Changing a minibinder against a Pvc16 domain

The binder covers a helical face of its target, together with neighbouring strands and loops, a surface that mixes small and hydrophobic side chains with glutamines and a few charges. The target is a Pvc16 N-terminal domain-containing protein from Mycetocola, possibly just one domain of it, and the binder is a helical miniprotein of 93 residues.

Target sequence: MPTISSYGQAIASTTIALQQLLAAAPAKLQVTARTPDAARDGISGASVNLFLYRDDLTGYRDGHEEPGTTHNIAELFYLLSAYPGDASDADAVSHRAYGTARAVVQQHAVLTVPLGDQHTNVQIRSQSLSTENLTSLWLASEAPLRLCFGIIVTFTVSG

Starting binder: SMSREELYNKIMKLLDELAKYDPKYKVRVDFLKKHLELSVVDEEAFKNSVDVLEGMKAYVEDMLEDAKDEKAKEILKAIIEALEKLIEKAKKQ

Computed backbone of the complex, before any changes:
Amino acid sequence: MPTISSYGQAIASTTIALQQLLAAAPAKLQVTARTPDAARDGISGASVNLFLYRDDLTGYRDGHEEPGTTHNIAELFYLLSAYPGDASDADAVSHRAYGTARAVVQQHAVLTVPLGDQHTNVQIRSQSLSTENLTSLWLASEAPLRLCFGIIVTFTVSG
Amino acid sequence: SMSREELYNKIMKLLDELAKYDPKYKVRVDFLKKHLELSVVDEEAFKNSVDVLEGMKAYVEDMLEDAKDEKAKEILKAIIEALEKLIEKAKKQ
Repeated sequence: MPTISSYGQAIASTTIALQQLLAAAPAKLQVTARTPDAARDGISGASVNLFLYRDDLTGYRDGHEEPGTTHNIAELFYLLSAYPGDASDADAVSHRAYGTARAVVQQHAVLTVPLGDQHTNVQIRSQSLSTENLTSLWLASEAPLRLCFGIIVTFTVSG
Repeated sequence: SMSREELYNKIMKLLDELAKYDPKYKVRVDFLKKHLELSVVDEEAFKNSVDVLEGMKAYVEDMLEDAKDEKAKEILKAIIEALEKLIEKAKKQ
């Protein structure tokens, strides 16, 4: 089991793997990993953006481990948003990018990423956000509201 | 100036050298090699690769900060320099 000391690298590798999963989709999506206010900087075509906005670490003991050993369930929360290209007046162009991204996440429940010097499988799933949560996130971002959904990534670490 | 293919091959060779030199890097090297290939070999993927390449550069920079061995640091610095050049090329697409 990978250790908590590698947590930062685990987050970074998860973001890279998720970007690549989305970019490999048949539509060849342009994928950024930025704060919402910067998501379109230097981008002219239709795109999707990944923004990691929250993590949770929840400690537990399963009773089979050595005394003093702690397991944590890590959850990473991403906001995926979709954007039309600059040359398009129609927001509907972003709907195809959005639908492709949601299908990719639905079809891929597991990614393999490094945690320290070990491979680990992280579980991914889509999350629908309530209108209230969407409003709060986008107000806090100071960027215009976009068609979006949440992605939750789950894995375990020790320590 | 080096081409996209030349920079890609240089980084792949440096990654192999790092893992051969110190096997503790093997898992991370394999991850980086996989995602570099996905980002760079296909020309259309490369046009859209700036953000993922920047992420990989930051990942390697974090490896460099954690490294204590001078030879590993030297290899990691060379990888970072080559990634910087590759990113500049991706931006000009």

Every structure and every verdict on binding here comes from computation, not experiment. Each round makes one change to the working design, the best so far, and is judged against it.

1. Tyr59, in the binder's third helix, becomes glutamine. What does Y59Q do? Prediction: The variant is far less likely to bind, by the model. The tyrosine lies against the target's Gln9, Ala12 and Ser13, whereas the variant cannot be placed on the target with confidence. A broad ring probably covers these small residues better than a flexible amide can. Tyr59 stays.

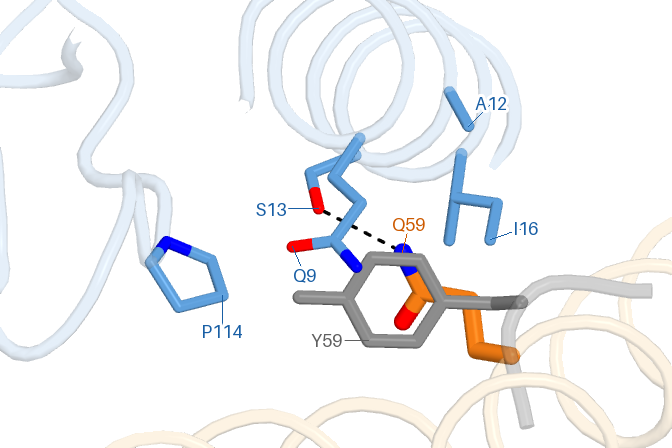
Y59Q near the target's Gln9, Ala12 and Ser13, with the old side chain gray, the new one orange and target residues blue. Dashes in these pictures mark polar contacts in a single prediction; a bond that most other predictions lack is treated as absent in the text.

2. How does M56I, also in the third helix, fare? Prediction: It is expected to help binding. Methionine and isoleucine both touch the target's Ile16, so the contacts alone do not explain the gain. The stiffer, branched side chain may lose less freedom on settling against this hydrophobic partner. Ile56 joins the working design.

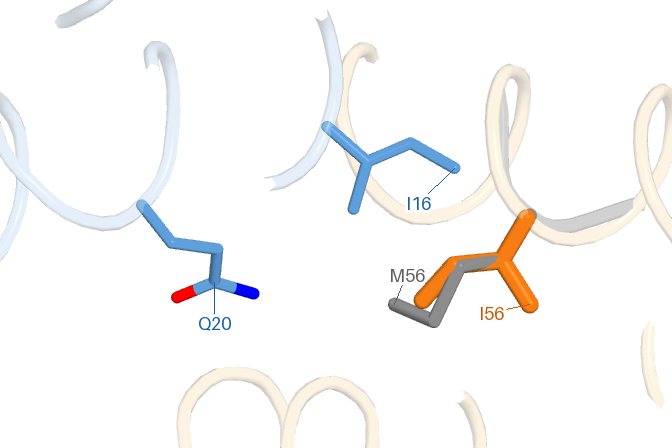
M56I beside the target's Ile16 and Gln20.

3. What follows from D62N, which turns an acid in the third helix into its amide? Prediction: Binding is predicted to weaken sharply. The binder's Asp62 rests against the target's Gln9 and hydrogen-bonds to it, but with asparagine no reliable complex emerges. Since the two are similar in shape, the carboxylate, a stronger hydrogen-bond acceptor, seems to matter. Asp62 stays.

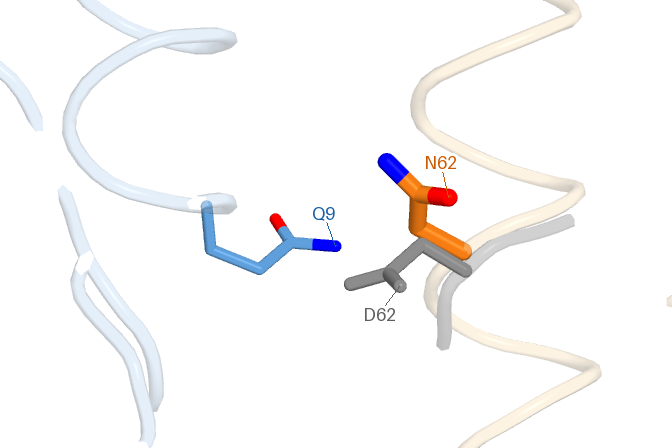
D62N beside the target's Gln9.

4. In the binder's second helix, what is the effect of H35L? Prediction: It is expected to hurt binding badly. His35 touches the target's Ile16, Ala17 and Gln20, and its backbone hydrogen-bonds to Gln20. The leucine variant has no dependable placement. Leucine offers the same backbone groups, so the likelier loss is the fit of a flat, partly polar ring. His35 stays.

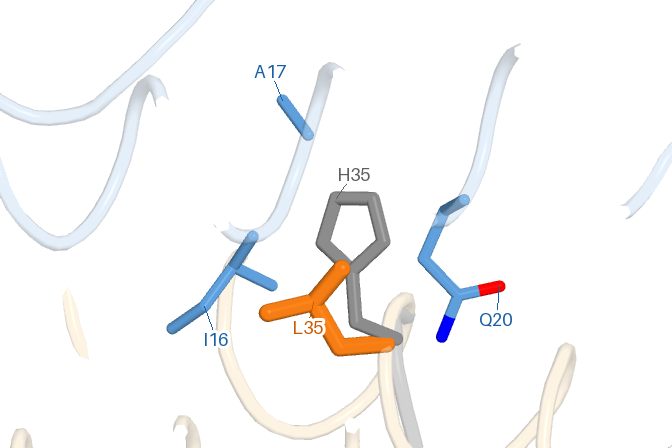
H35L, with the variant laid onto the earlier design's pose, near the target's Ile16, Ala17 and Gln20.

5. One turn further along, how does L38I compare? Prediction: This binder is less likely to bind, by the model. Both isomers touch the target's Gln20, but elsewhere the binder's Asp62 loses its hydrogen bond and packing with the target's Gln9. Branching next to the backbone may shift how the binder sits while adding nothing useful beside Gln20. The change is dropped.

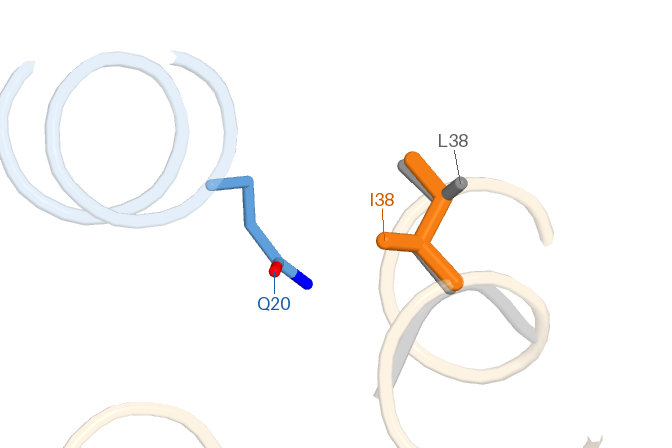
L38I beside the target's Gln20.

6. What happens with F31I, in the second helix? Prediction: A large loss of binding is predicted. The binder's Phe31 spans the target's helical Ser13 and Ile16 and its strand residue Pro114. With isoleucine, the model cannot settle on a binding position. Hydrophobicity alone appears insufficient, perhaps because bridging helix and strand takes the shape of a phenyl ring. Phe31 stays.

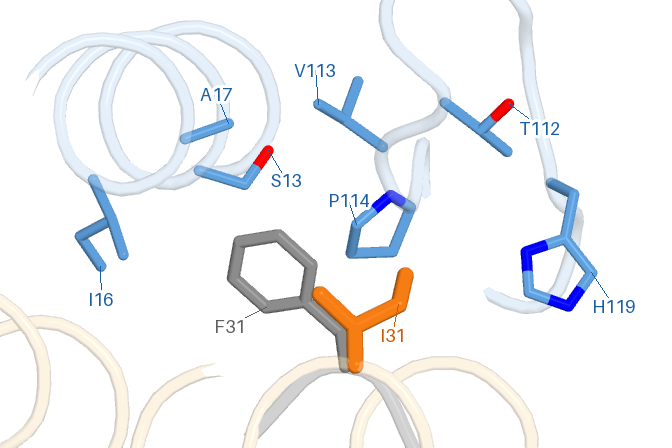
F31I, with the variant laid onto the earlier design's pose, near the target's Ser13, Ile16 and Pro114.

7. R28Y puts an aromatic ring in place of a positive charge in the second helix. What is the result? Prediction: It is predicted to weaken binding. The binder's Arg28 hydrogen-bonds to the target's Gln9 and touches Pro114; tyrosine touches both but lacks the bond. The binder's Asp62 and Asp66 also lose their bonds to Gln9, although its Tyr59 gains one to the target's Ser13. Arginine plausibly organizes the polar network around Gln9, and it stays.

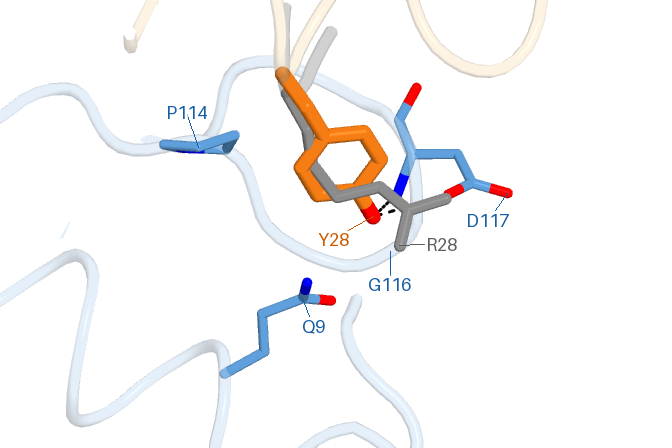
R28Y near the target's Gln9 and Pro114.

8. What does a polar side chain do at binder position 38, in L38Q? Prediction: The design becomes more likely to bind, by the model. Glutamine touches the target's Gln20 as leucine does, and adds a hydrogen bond to that residue's backbone, which neither leucine nor isoleucine can make with its side chain. That bond probably outweighs a contact lost between the binder's Val52 and the target's Gln19. Gln38 is carried forward.

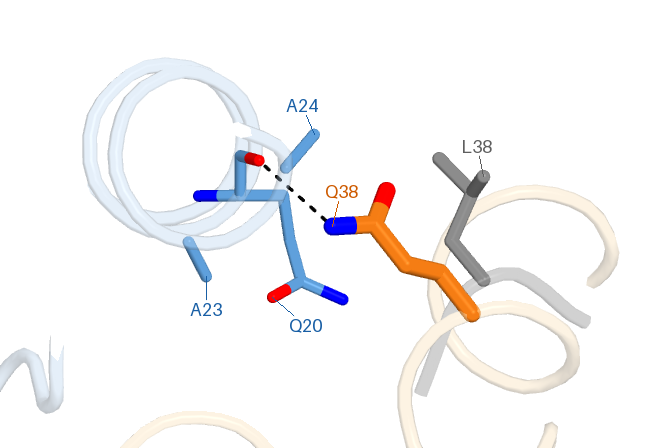
L38Q near the target's Gln20, Ala23 and Ala24.

9. How does A19V, in the binder's first helix, affect things? Prediction: Binding is expected to stay about the same. Neither alanine nor valine makes a lasting contact with the target, so the extra bulk presumably has nothing to act on at the interface. The binder keeps Ala19.

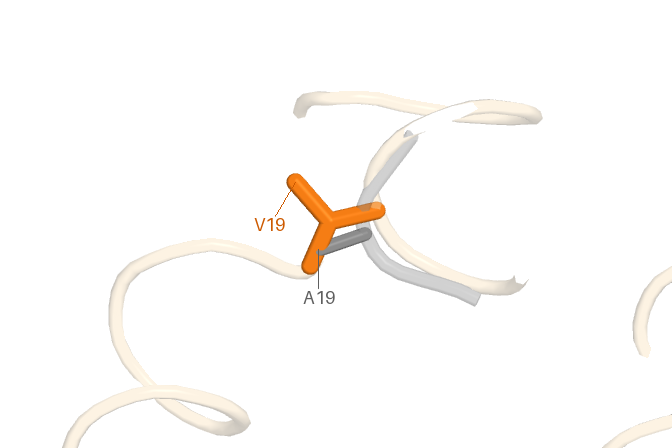
A19V, with no target residue close enough to be drawn.

10. What comes of placing a ring at binder position 62, with D62F? Prediction: It is expected to hurt binding greatly. Phenylalanine spreads across the target's Gly8, Gln9 and Ala12 but gives up aspartate's hydrogen bond to Gln9. Taken with the asparagine result, this suggests that the position needs a carboxylate and that wider packing is no substitute. Asp62 stays.

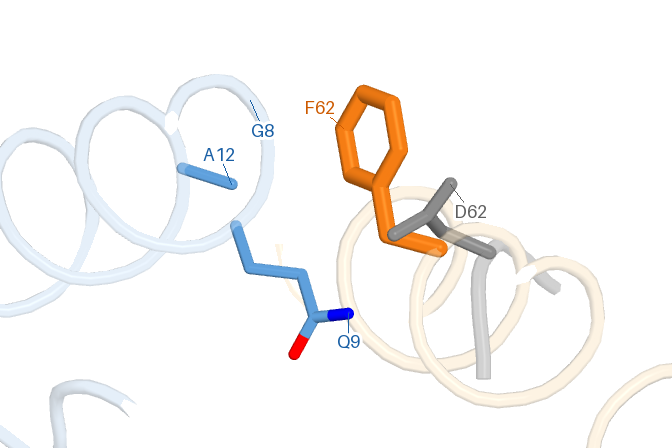
D62F near the target's Gly8, Gln9 and Ala12.

11. F31S puts a small polar residue in the second helix. How does it fare? Prediction: The variant is much less likely to bind, by the model. In the working design, Phe31 touches the target's Ser13, Ile16, Val113 and Pro114; with serine, the arrangement of the complex is uncertain. Serine presumably leaves this mostly hydrophobic site unfilled, lacking the ring just as isoleucine does. Phe31 stays.

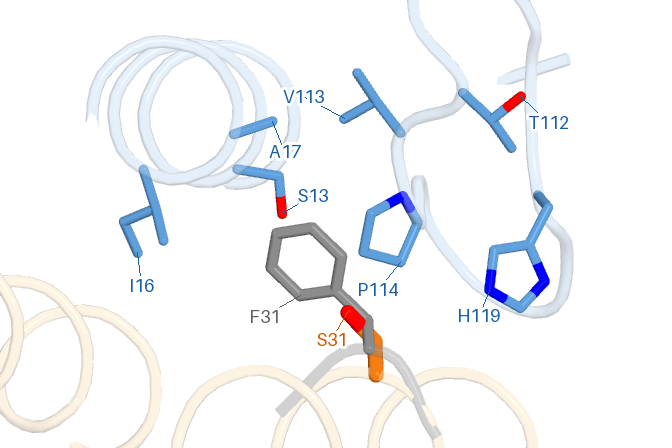
F31S near the target's Ser13, Ile16, Val113 and Pro114.

12. In the third helix, what does D51S do? Prediction: It is predicted to strengthen binding. The binder's Asp51 forms a salt bridge with the target's Arg34, touches Thr32 and hydrogen-bonds to the backbone of Ala33. Serine gives up Arg34, keeps the other two and adds a hydrogen bond to the target's Gln19. The binder's Phe31, Gln38 and Val52 also gain contact with the target's Ala17, Ala24 and Gln19, respectively. The smaller residue may let the binder sit closer, repaying the lost salt bridge. Ser51 enters the working design.

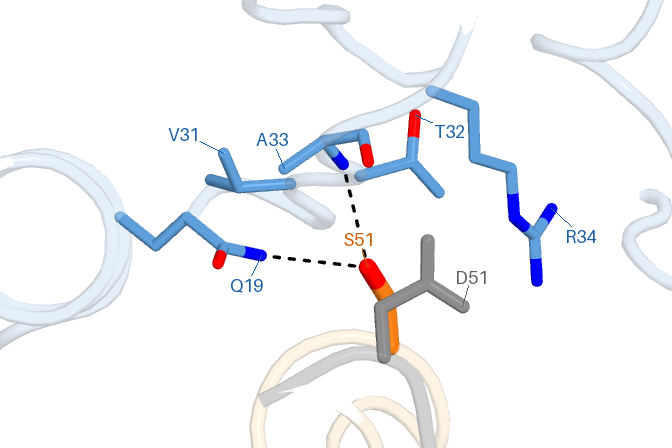
D51S near the target's Gln19, Thr32, Ala33 and Arg34.

13. What does one extra carbon do in the second helix, with V27I? Prediction: The design is about as likely to bind as before, by the model. Val27 touches the target's Pro114, Asp117, Gln118 and His119, and isoleucine keeps all but Asp117. The binder's Phe31 also loses the target's Val113, and its Gln38 loses Ala24. These small packing differences appear to matter little. Val27 is retained.

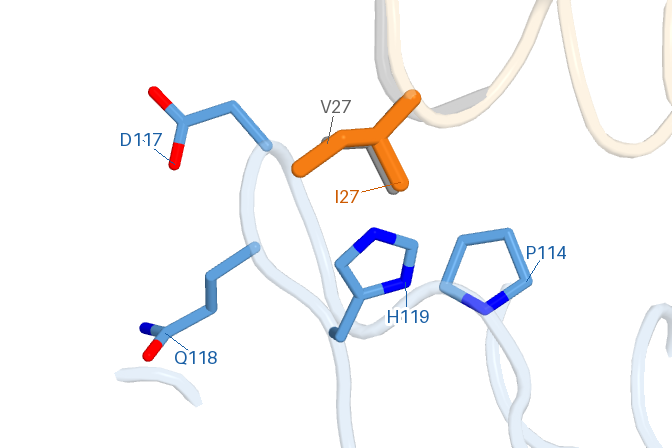
V27I near the target's Pro114, Asp117, Gln118 and His119.

14. What is the effect of a larger ring at binder position 31, in F31W? Prediction: It is expected to hurt binding. Tryptophan keeps phenylalanine's contacts with the target's Ser13, Ile16 and Pro114 but loses Ala17 and Val113. The binder's His35 and Gln38 gain hydrogen bonds to the target's Gln20 while losing Ile16 and Ala24, respectively, and a salt bridge from the binder's Glu44 to the target's Lys28 disappears. The predicted cost is smaller than with isoleucine or serine, suggesting that the site favors a ring but that tryptophan is too bulky. Phe31 stays.

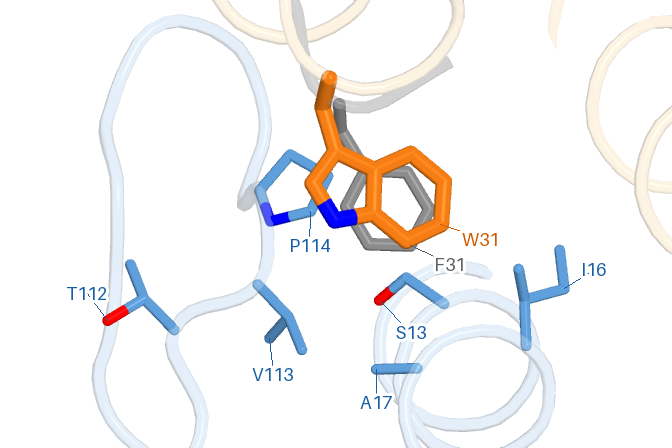
F31W near the target's Ser13, Ile16, Ala17, Val113 and Pro114.

15. How does S39L, late in the second helix, compare? Prediction: Weaker binding is predicted. The binder's Ser39 hydrogen-bonds to the target's Gln20, whereas leucine only rests against it. Next door, the binder's Gln38 trades its bond to the Gln20 backbone for another to the same residue and loses the target's Ala24. Leucine probably crowds a spot suited to a small polar group. Ser39 stays.

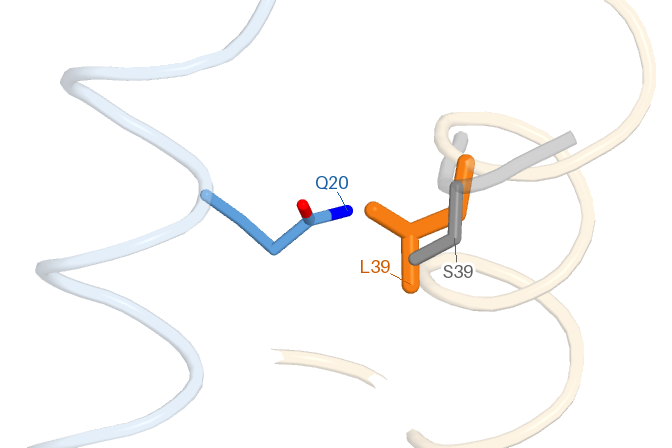
S39L beside the target's Gln20.

16. What follows from D66R, a charge reversal in the third helix? Prediction: It is predicted to weaken binding severely. The binder's Asp66 hydrogen-bonds to the target's Gln9, and the arginine variant yields no trustworthy complex. A long, positive side chain cannot accept a hydrogen bond as aspartate does, and it may repel the binder's Arg28, which also reaches Gln9. Asp66 stays.

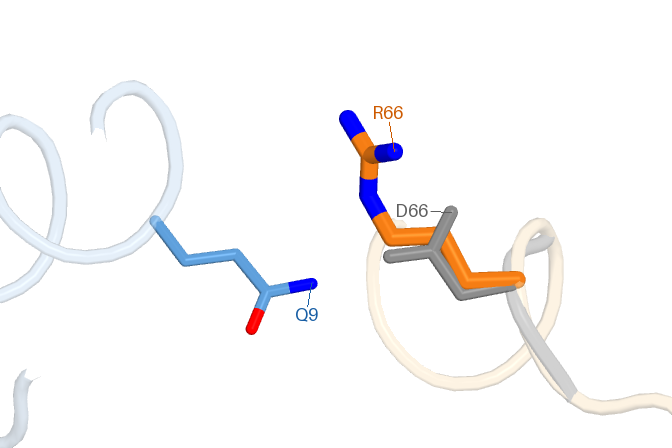
D66R, with the variant laid onto the earlier design's pose, near the target's Gln9.

17. What does lysine do at binder position 35, in H35K? Prediction: Binding becomes far less likely, by the model. His35 lies against the target's Ile16 and Gln20, with its backbone bonded to Gln20, while the lysine variant finds no convincing position. With hydrophobic leucine and charged lysine both faring poorly, the compact imidazole ring seems to be what fits. His35 stays.

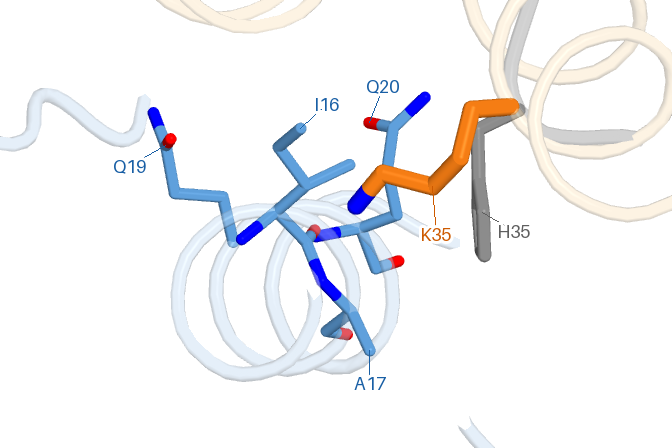
H35K near the target's Ile16, Ala17, Gln19 and Gln20.

The best design overall is the one from round 12, carrying M56I, L38Q and D51S. It is far more likely to bind than the starting design, by the model, and its interface is predicted with confidence.

Final binder: SMSREELYNKIMKLLDELAKYDPKYKVRVDFLKKHLEQSVVDEEAFKNSVSVLEGIKAYVEDMLEDAKDEKAKEILKAIIEALEKLIEKAKKQ

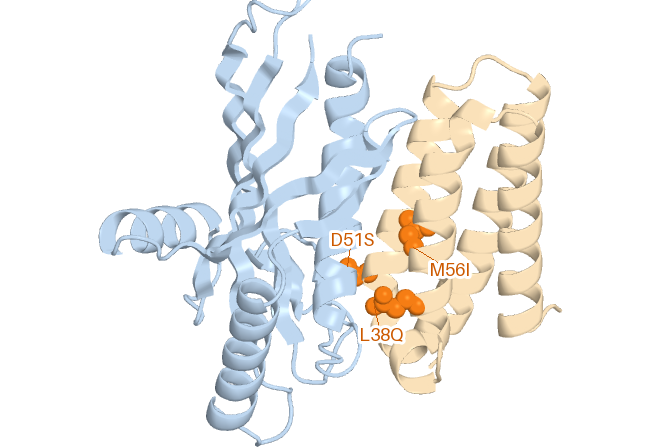
The whole final complex, with the target pale blue, the binder pale orange and the side chains that differ from the start as orange spheres.

The predictions favor a binder that covers the target's Ile16 with a well-fitted core and offers polar partners on either side. In that core, they prefer phenylalanine at binder position 31, reaching across to the target's Pro114, with histidine at 35, isoleucine at 56 and tyrosine at 59. The target's Gln9 is best met by the binder's Arg28, Asp62 and Asp66, and the target's Gln20 by the binder's Gln38 and Ser39. At binder position 51, a small hydroxyl that bonds to the target's Gln19 and Ala33 backbone is favored over an acid paired with Arg34. Binder position 27 accepts valine or isoleucine.

The predictions argue against removing the rings at binder positions 31, 35 and 59, enlarging the one at 31, replacing the arginine at 28 or the acids at 62 and 66, and putting hydrophobic side chains at 38 or 39, where hydrogen bonds to the target's Gln20 are available.